The target is an NADPH-dependent FMN reductase-like domain-containing protein.

Target sequence: MNIIVSFSGRCGGNCDAIAKYISSGDDCLLFMRELSTQPCANCSYECMSGPCKYRDDGTYAFFEKLSLADKIFFIIPMYCGNPSALYFIMNERCQDYFMQNQSQYENITKKLYIIAVYGNADEYPDFLNLFARQYDFKNAKEHILGLERHKYKQKMKDFLLDAEDVKVKLNIFTGKSKTQFPS

Starting nanobody, numbered sequentially: QVKLEESGGGLVQAGGSLRLSCAASERLDNIYAVAWFRQAPGAEREFVAVINWKRGSTYYADSVKGRFTISRDNAKVTVYLQMNNLKREDTAVYFCAVSRDLDYLLRPERYDYWGQGTQVTVSS

Every structure and outcome here reflects how a predictive model sees the interface, and none is measured at the bench.

The first candidate changes the nanobody's valine 50 to threonine, in CDR2, where the valine rests against target Ile172. Predicted affinity decreases sharply, and the starting design remains the template. The model finds no convincing placement for the variant. Threonine is about valine's size, so the likely trouble is a hydroxyl in a hydrophobic contact.

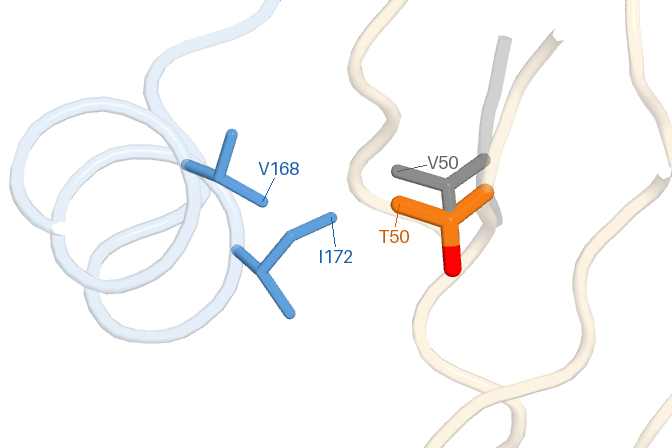
Valine 50 to threonine near target Val168 and Ile172, with the old side chain gray, the new one orange and target residues blue. Only one of the repeated predictions is pictured each time, with dashes for its possible hydrogen bonds; some don't hold up in repeat predictions, and the text doesn't count them.

In CDR3, aspartate 103 to serine replaces a carboxylate that forms salt bridges with target Lys151 and Lys169. By the model, this candidate is far less likely to bind. No reliable pose emerges, probably because a short, neutral serine cannot balance those lysines.

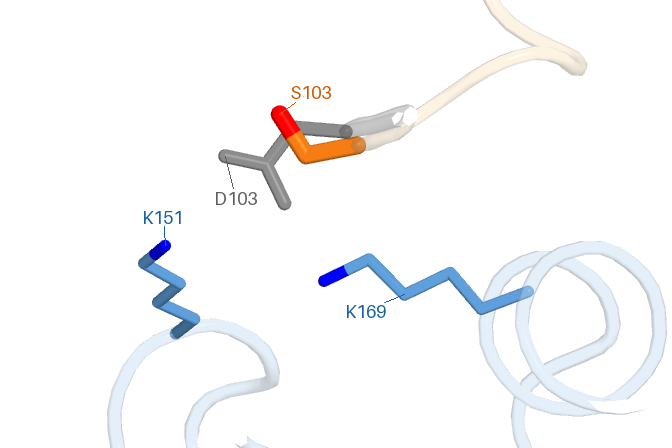
Aspartate 103 to serine, overlaid on the template's pose beside target Lys151 and Lys169.

Next door, tyrosine 104 to aspartate removes a ring lying against target Lys151, Tyr152 and Asp165, along with a hydrogen bond to the Lys151 backbone. Predicted affinity increases, and this becomes the template. Asp104 makes a salt bridge with Lys151 and keeps the position's backbone hydrogen bond to Asp165. The charge pair apparently outweighs the lost packing, the nearby negative charge of Asp165 and the loss of nanobody Leu105's backbone bond to that residue.

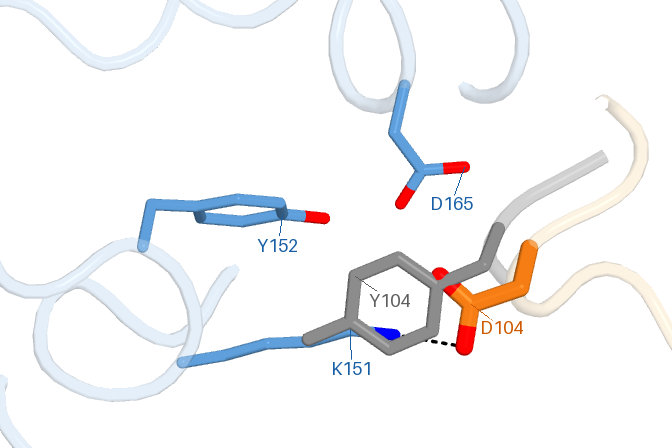
Tyrosine 104 to aspartate among target Lys151, Tyr152 and Asp165.

Another candidate combines serine 99 to alanine, arginine 100 to tyrosine and arginine 107 to serine, all in CDR3. Arg100 grazes target Lys141, while the others have no consistent partner. Predicted affinity is essentially unchanged, so the template stays. The Tyr100 backbone now hydrogen-bonds to Lys141, but nanobody Tyr59 leaves target Ile172, and Asp104 loses its backbone bond to target Asp165. The gain and losses may cancel.

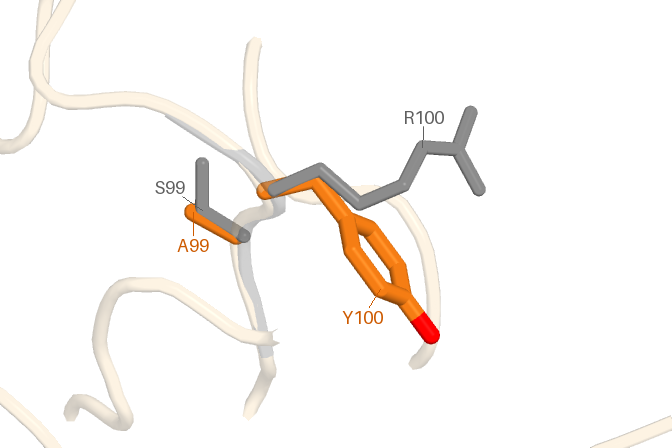
Arginine 100 to tyrosine and serine 99 to alanine, with no target residue near enough to draw.

Arginine 107 to serine is then combined with lysine 54 to histidine in CDR2 and leucine 102 to glutamine in CDR3. In the template, Lys54 brushes target Glu142, and Leu102 sits against target Lys169 and Ile172. Predicted affinity increases greatly, and all three changes enter the template.

The pose shifts. Gln102 hydrogen-bonds to the target backbone at Lys141 and Ile144 and touches Leu145, His54 settles against Glu142, and Ser107 has no lasting contact. Nanobody Tyr32 now meets Lys141 and Glu142, and Asn52 hydrogen-bonds to Glu142. The nanobody's Arg55 escapes the like charge of target Lys71, while its Tyr59 gives up target Glu164. Glutamine's amide plausibly anchors this arrangement, though this candidate alone cannot divide the credit.

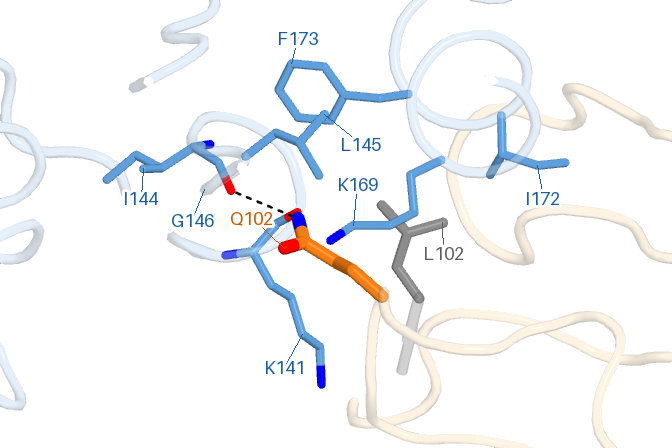
Leucine 102 to glutamine, with target residues including Lys141, Ile144, Leu145 and Ile172.

Changing glutamine 102 to leucine takes away that amide and its bonds to the target backbone, leaving His54 and Ser107 in place. The model rates binding much less likely, so glutamine stays. Leucine nestles among target Leu145, Lys169, Ile172 and Phe173, but nanobody Tyr32 loses Lys141, and Asn52 and His54 lose Glu142. This isolates glutamine's importance in this template and suggests that its directional bonds hold the neighboring loops in register.

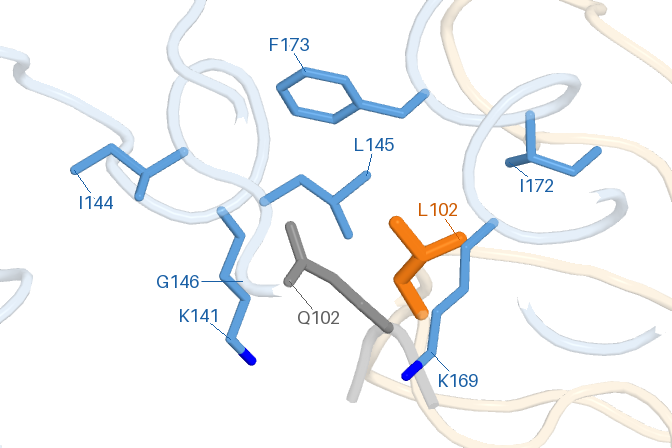
Glutamine 102 to leucine, with target residues including Leu145, Lys169, Ile172 and Phe173.

The next candidate carries valine 50 to tryptophan, threonine 58 to aspartate and glutamine 102 to methionine. Val50 contacts target Ile172, which Thr58 in CDR2 only skims, and Gln102 holds the target backbone. Predicted affinity decreases steeply, with no dependable pose. Tryptophan may crowd Ile172, and methionine lacks the amide, but the effects cannot be separated.

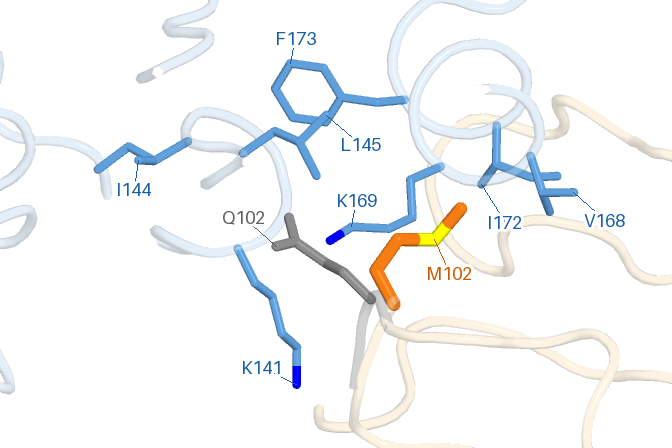
Glutamine 102 to methionine, overlaid on the template's pose near target Lys141, Ile144 and Leu145.

Asparagine 52 to threonine and tyrosine 59 to proline, in CDR2, come together with aspartate 103 to glutamate. Asn52 hydrogen-bonds to target Glu142, Tyr59 covers target Val168, Asn171 and Ile172, and Asp103 pairs with target Lys169. This candidate is far less likely to bind, according to the model, which cannot settle on a placement. Proline removes a broad packing surface and may distort the backbone, although either companion change could contribute.

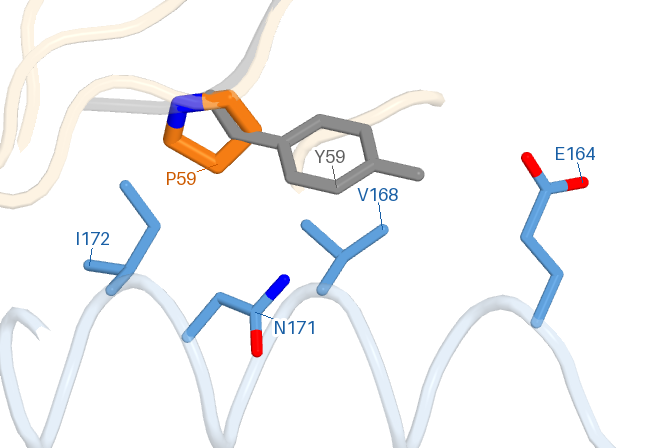
Tyrosine 59 to proline, overlaid on the template's pose by target Glu164, Val168, Asn171 and Ile172.

Serine 57 to isoleucine alters a CDR2 residue that touches target Ile172 and hydrogen-bonds to its backbone. Predicted affinity holds about level, and the template keeps serine. Isoleucine lies against target Ile172 and Gly175, while nanobody Val50 and Arg55 lose contacts with Ile172, and Leu106 leaves target Glu164. The larger side chain's packing may roughly repay these losses.

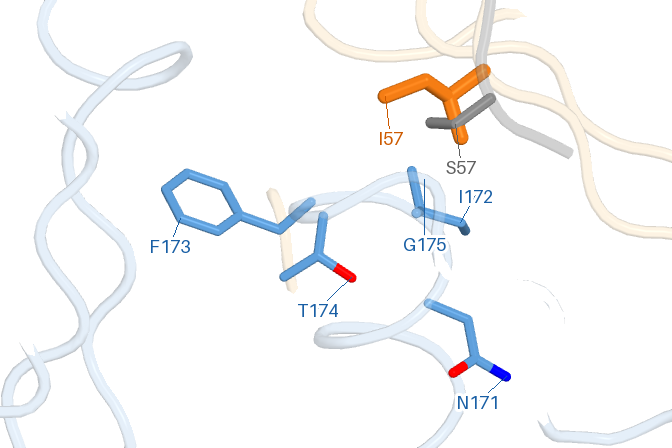
Serine 57 to isoleucine beside the target stretch from Asn171 to Gly175.

Valine 50 to alanine shortens the side chain that meets target Ile172. The result is a large decrease in predicted affinity. Alanine scarcely reaches Ile172, nanobody Arg55 again approaches target Lys71, and Asp103 slips off target Lys151. Taken with threonine, this suggests that position 50 needs valine's reach as well as its nonpolar surface.

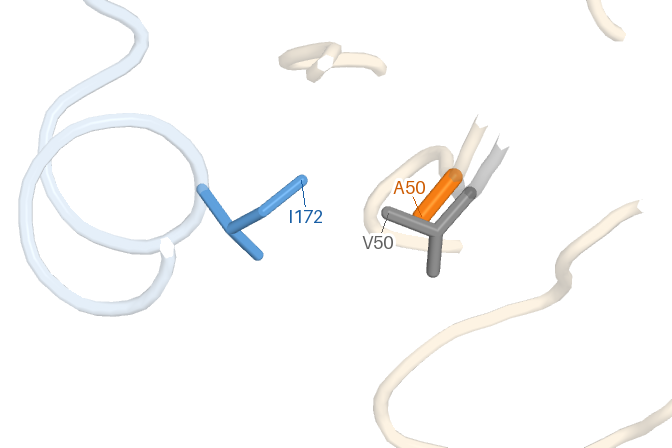
Valine 50 to alanine next to target Ile172.

Asparagine 30 to tyrosine and tyrosine 32 to histidine, in CDR1, are combined with glutamine 102 to aspartate. The Asn30 backbone bonds to target Lys141, Tyr32 leans on target Lys141, Glu142 and Ile172, and Gln102 engages the target backbone. Binding becomes much less likely in the model, and no trustworthy pose is found. Aspartate cannot donate hydrogen bonds as glutamine does, which is one possible cause among several.

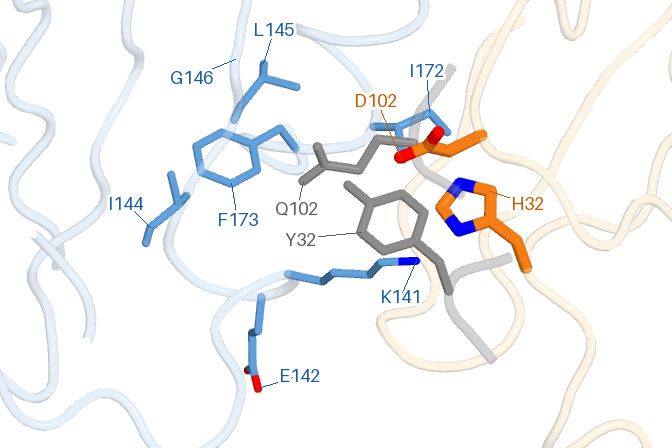
Glutamine 102 to aspartate and tyrosine 32 to histidine, overlaid on the template's pose near target Lys141, Glu142 and Ile144.

In CDR3, leucine 105 to valine changes another residue touching target Ile172. Predicted affinity decreases markedly, leaving the pose uncertain. Valine is still hydrophobic, but it is shorter and branches closer to the backbone, so it probably cannot fill the same space.

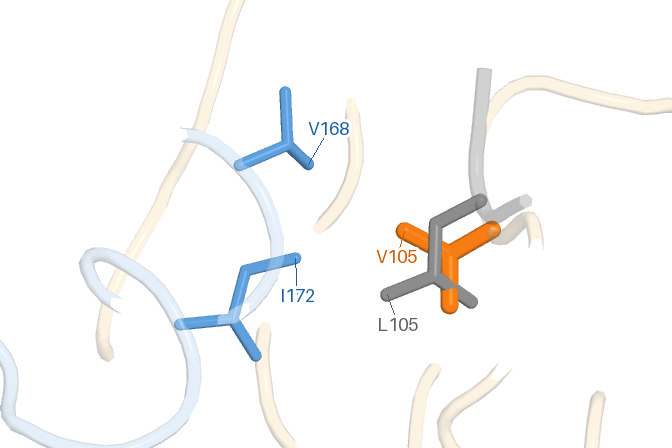
Leucine 105 to valine near target Val168 and Ile172.

Beside it, leucine 106 to arginine puts a charge where leucine lies along Glu164 and Val168 of the target helix. By the model, the candidate is less likely to bind. Arginine retains that packing and adds a salt bridge to target Asp165, while nanobody Asp104 loses its backbone bond to the same residue. The new pairing may not repay that loss and the cost of restraining a flexible side chain, though the contacts give no clear answer.

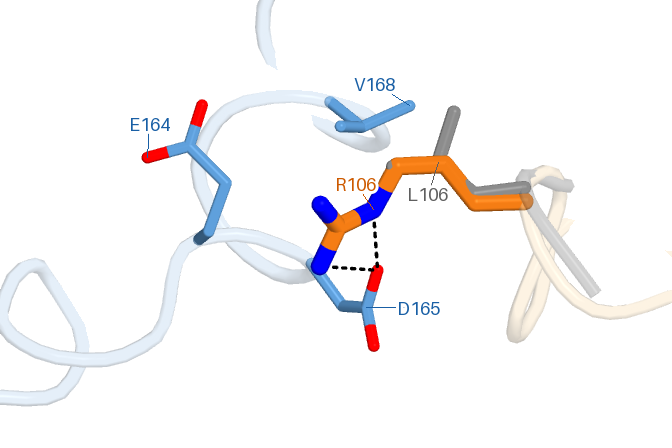
Leucine 106 to arginine alongside target Glu164, Asp165 and Val168.

Another candidate joins asparagine 52 to tyrosine, arginine 55 to glutamate and leucine 106 to isoleucine. Target Glu142 takes a hydrogen bond from Asn52 and a salt bridge from Arg55, which also bonds to the target backbone at Ile172 and Phe173; Leu106 touches target Glu164 and Val168. Predicted affinity decreases greatly. Tyr52 contacts Ile172, Glu55 pairs with target Lys71, and Ile106 keeps leucine's partners. Abandoning Glu142 is a likely cause, although no single change is isolated.

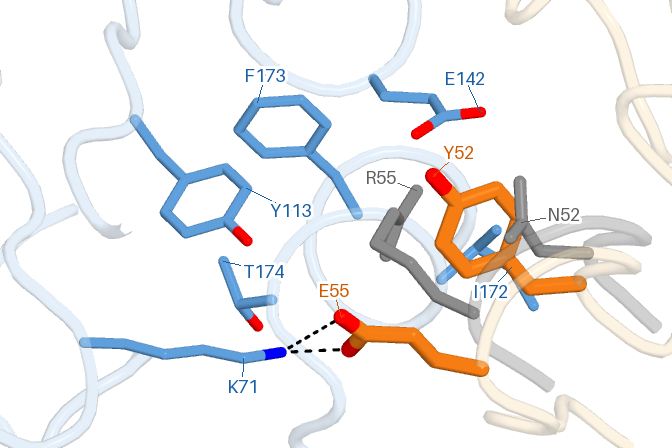
Arginine 55 to glutamate and asparagine 52 to tyrosine, with target residues including Lys71, Glu142 and Ile172.

Tyrosine 32 to histidine, now on its own, replaces the ring spanning target Lys141, Glu142 and Ile172. The model finds this candidate far less likely to bind. Histidine gains a hydrogen bond to Glu142 but gives up the packing, suggesting that the larger aromatic surface matters more here.

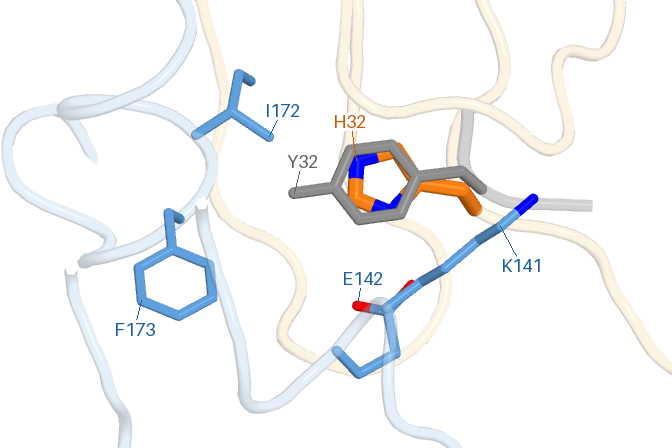
Tyrosine 32 to histidine among target Lys141, Glu142, Ile172 and Phe173.

The best design overall carries lysine 54 to histidine, leucine 102 to glutamine, tyrosine 104 to aspartate and arginine 107 to serine. Its interface is confidently modelled, and its predicted affinity is far above the starting design's.

Final sequence: QVKLEESGGGLVQAGGSLRLSCAASERLDNIYAVAWFRQAPGAEREFVAVINWHRGSTYYADSVKGRFTISRDNAKVTVYLQMNNLKREDTAVYFCAVSRDQDDLLSPERYDYWGQGTQVTVSS

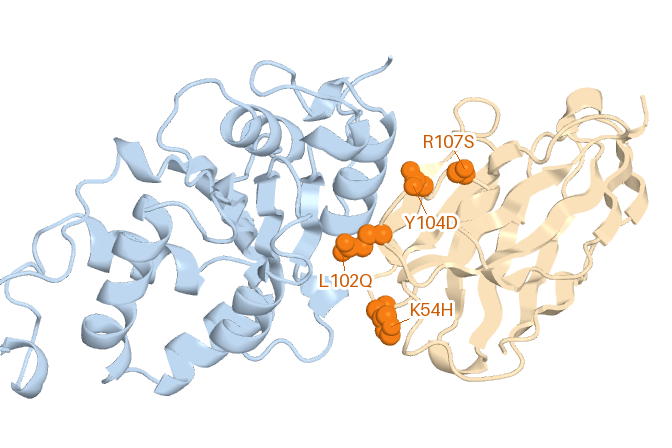
The final complex, with the target pale blue, the nanobody pale orange and side chains that differ from the start as orange spheres.

The predictions favor a binder that fits closely around target Val168 and Ile172, using valine at 50, leucines at 105 and 106, and tyrosines at 32 and probably 59. They strongly favor glutamine at 102, whose amide reaches the target backbone at Lys141 and Ile144. Aspartates at 103 and 104 suit target Lys169 and Lys151. Nanobody Asn52, His54 and Arg55 appear well matched to target Glu142, though they are only varied alongside other changes, and positions 57, 99, 100 and 107 look more tolerant. The model disfavors shrinking the side chains at 32, 50 or 105, adding polarity at 50, removing the charge at 103, placing arginine at 106, or trading the hydrogen bonds at 102 for hydrophobic bulk.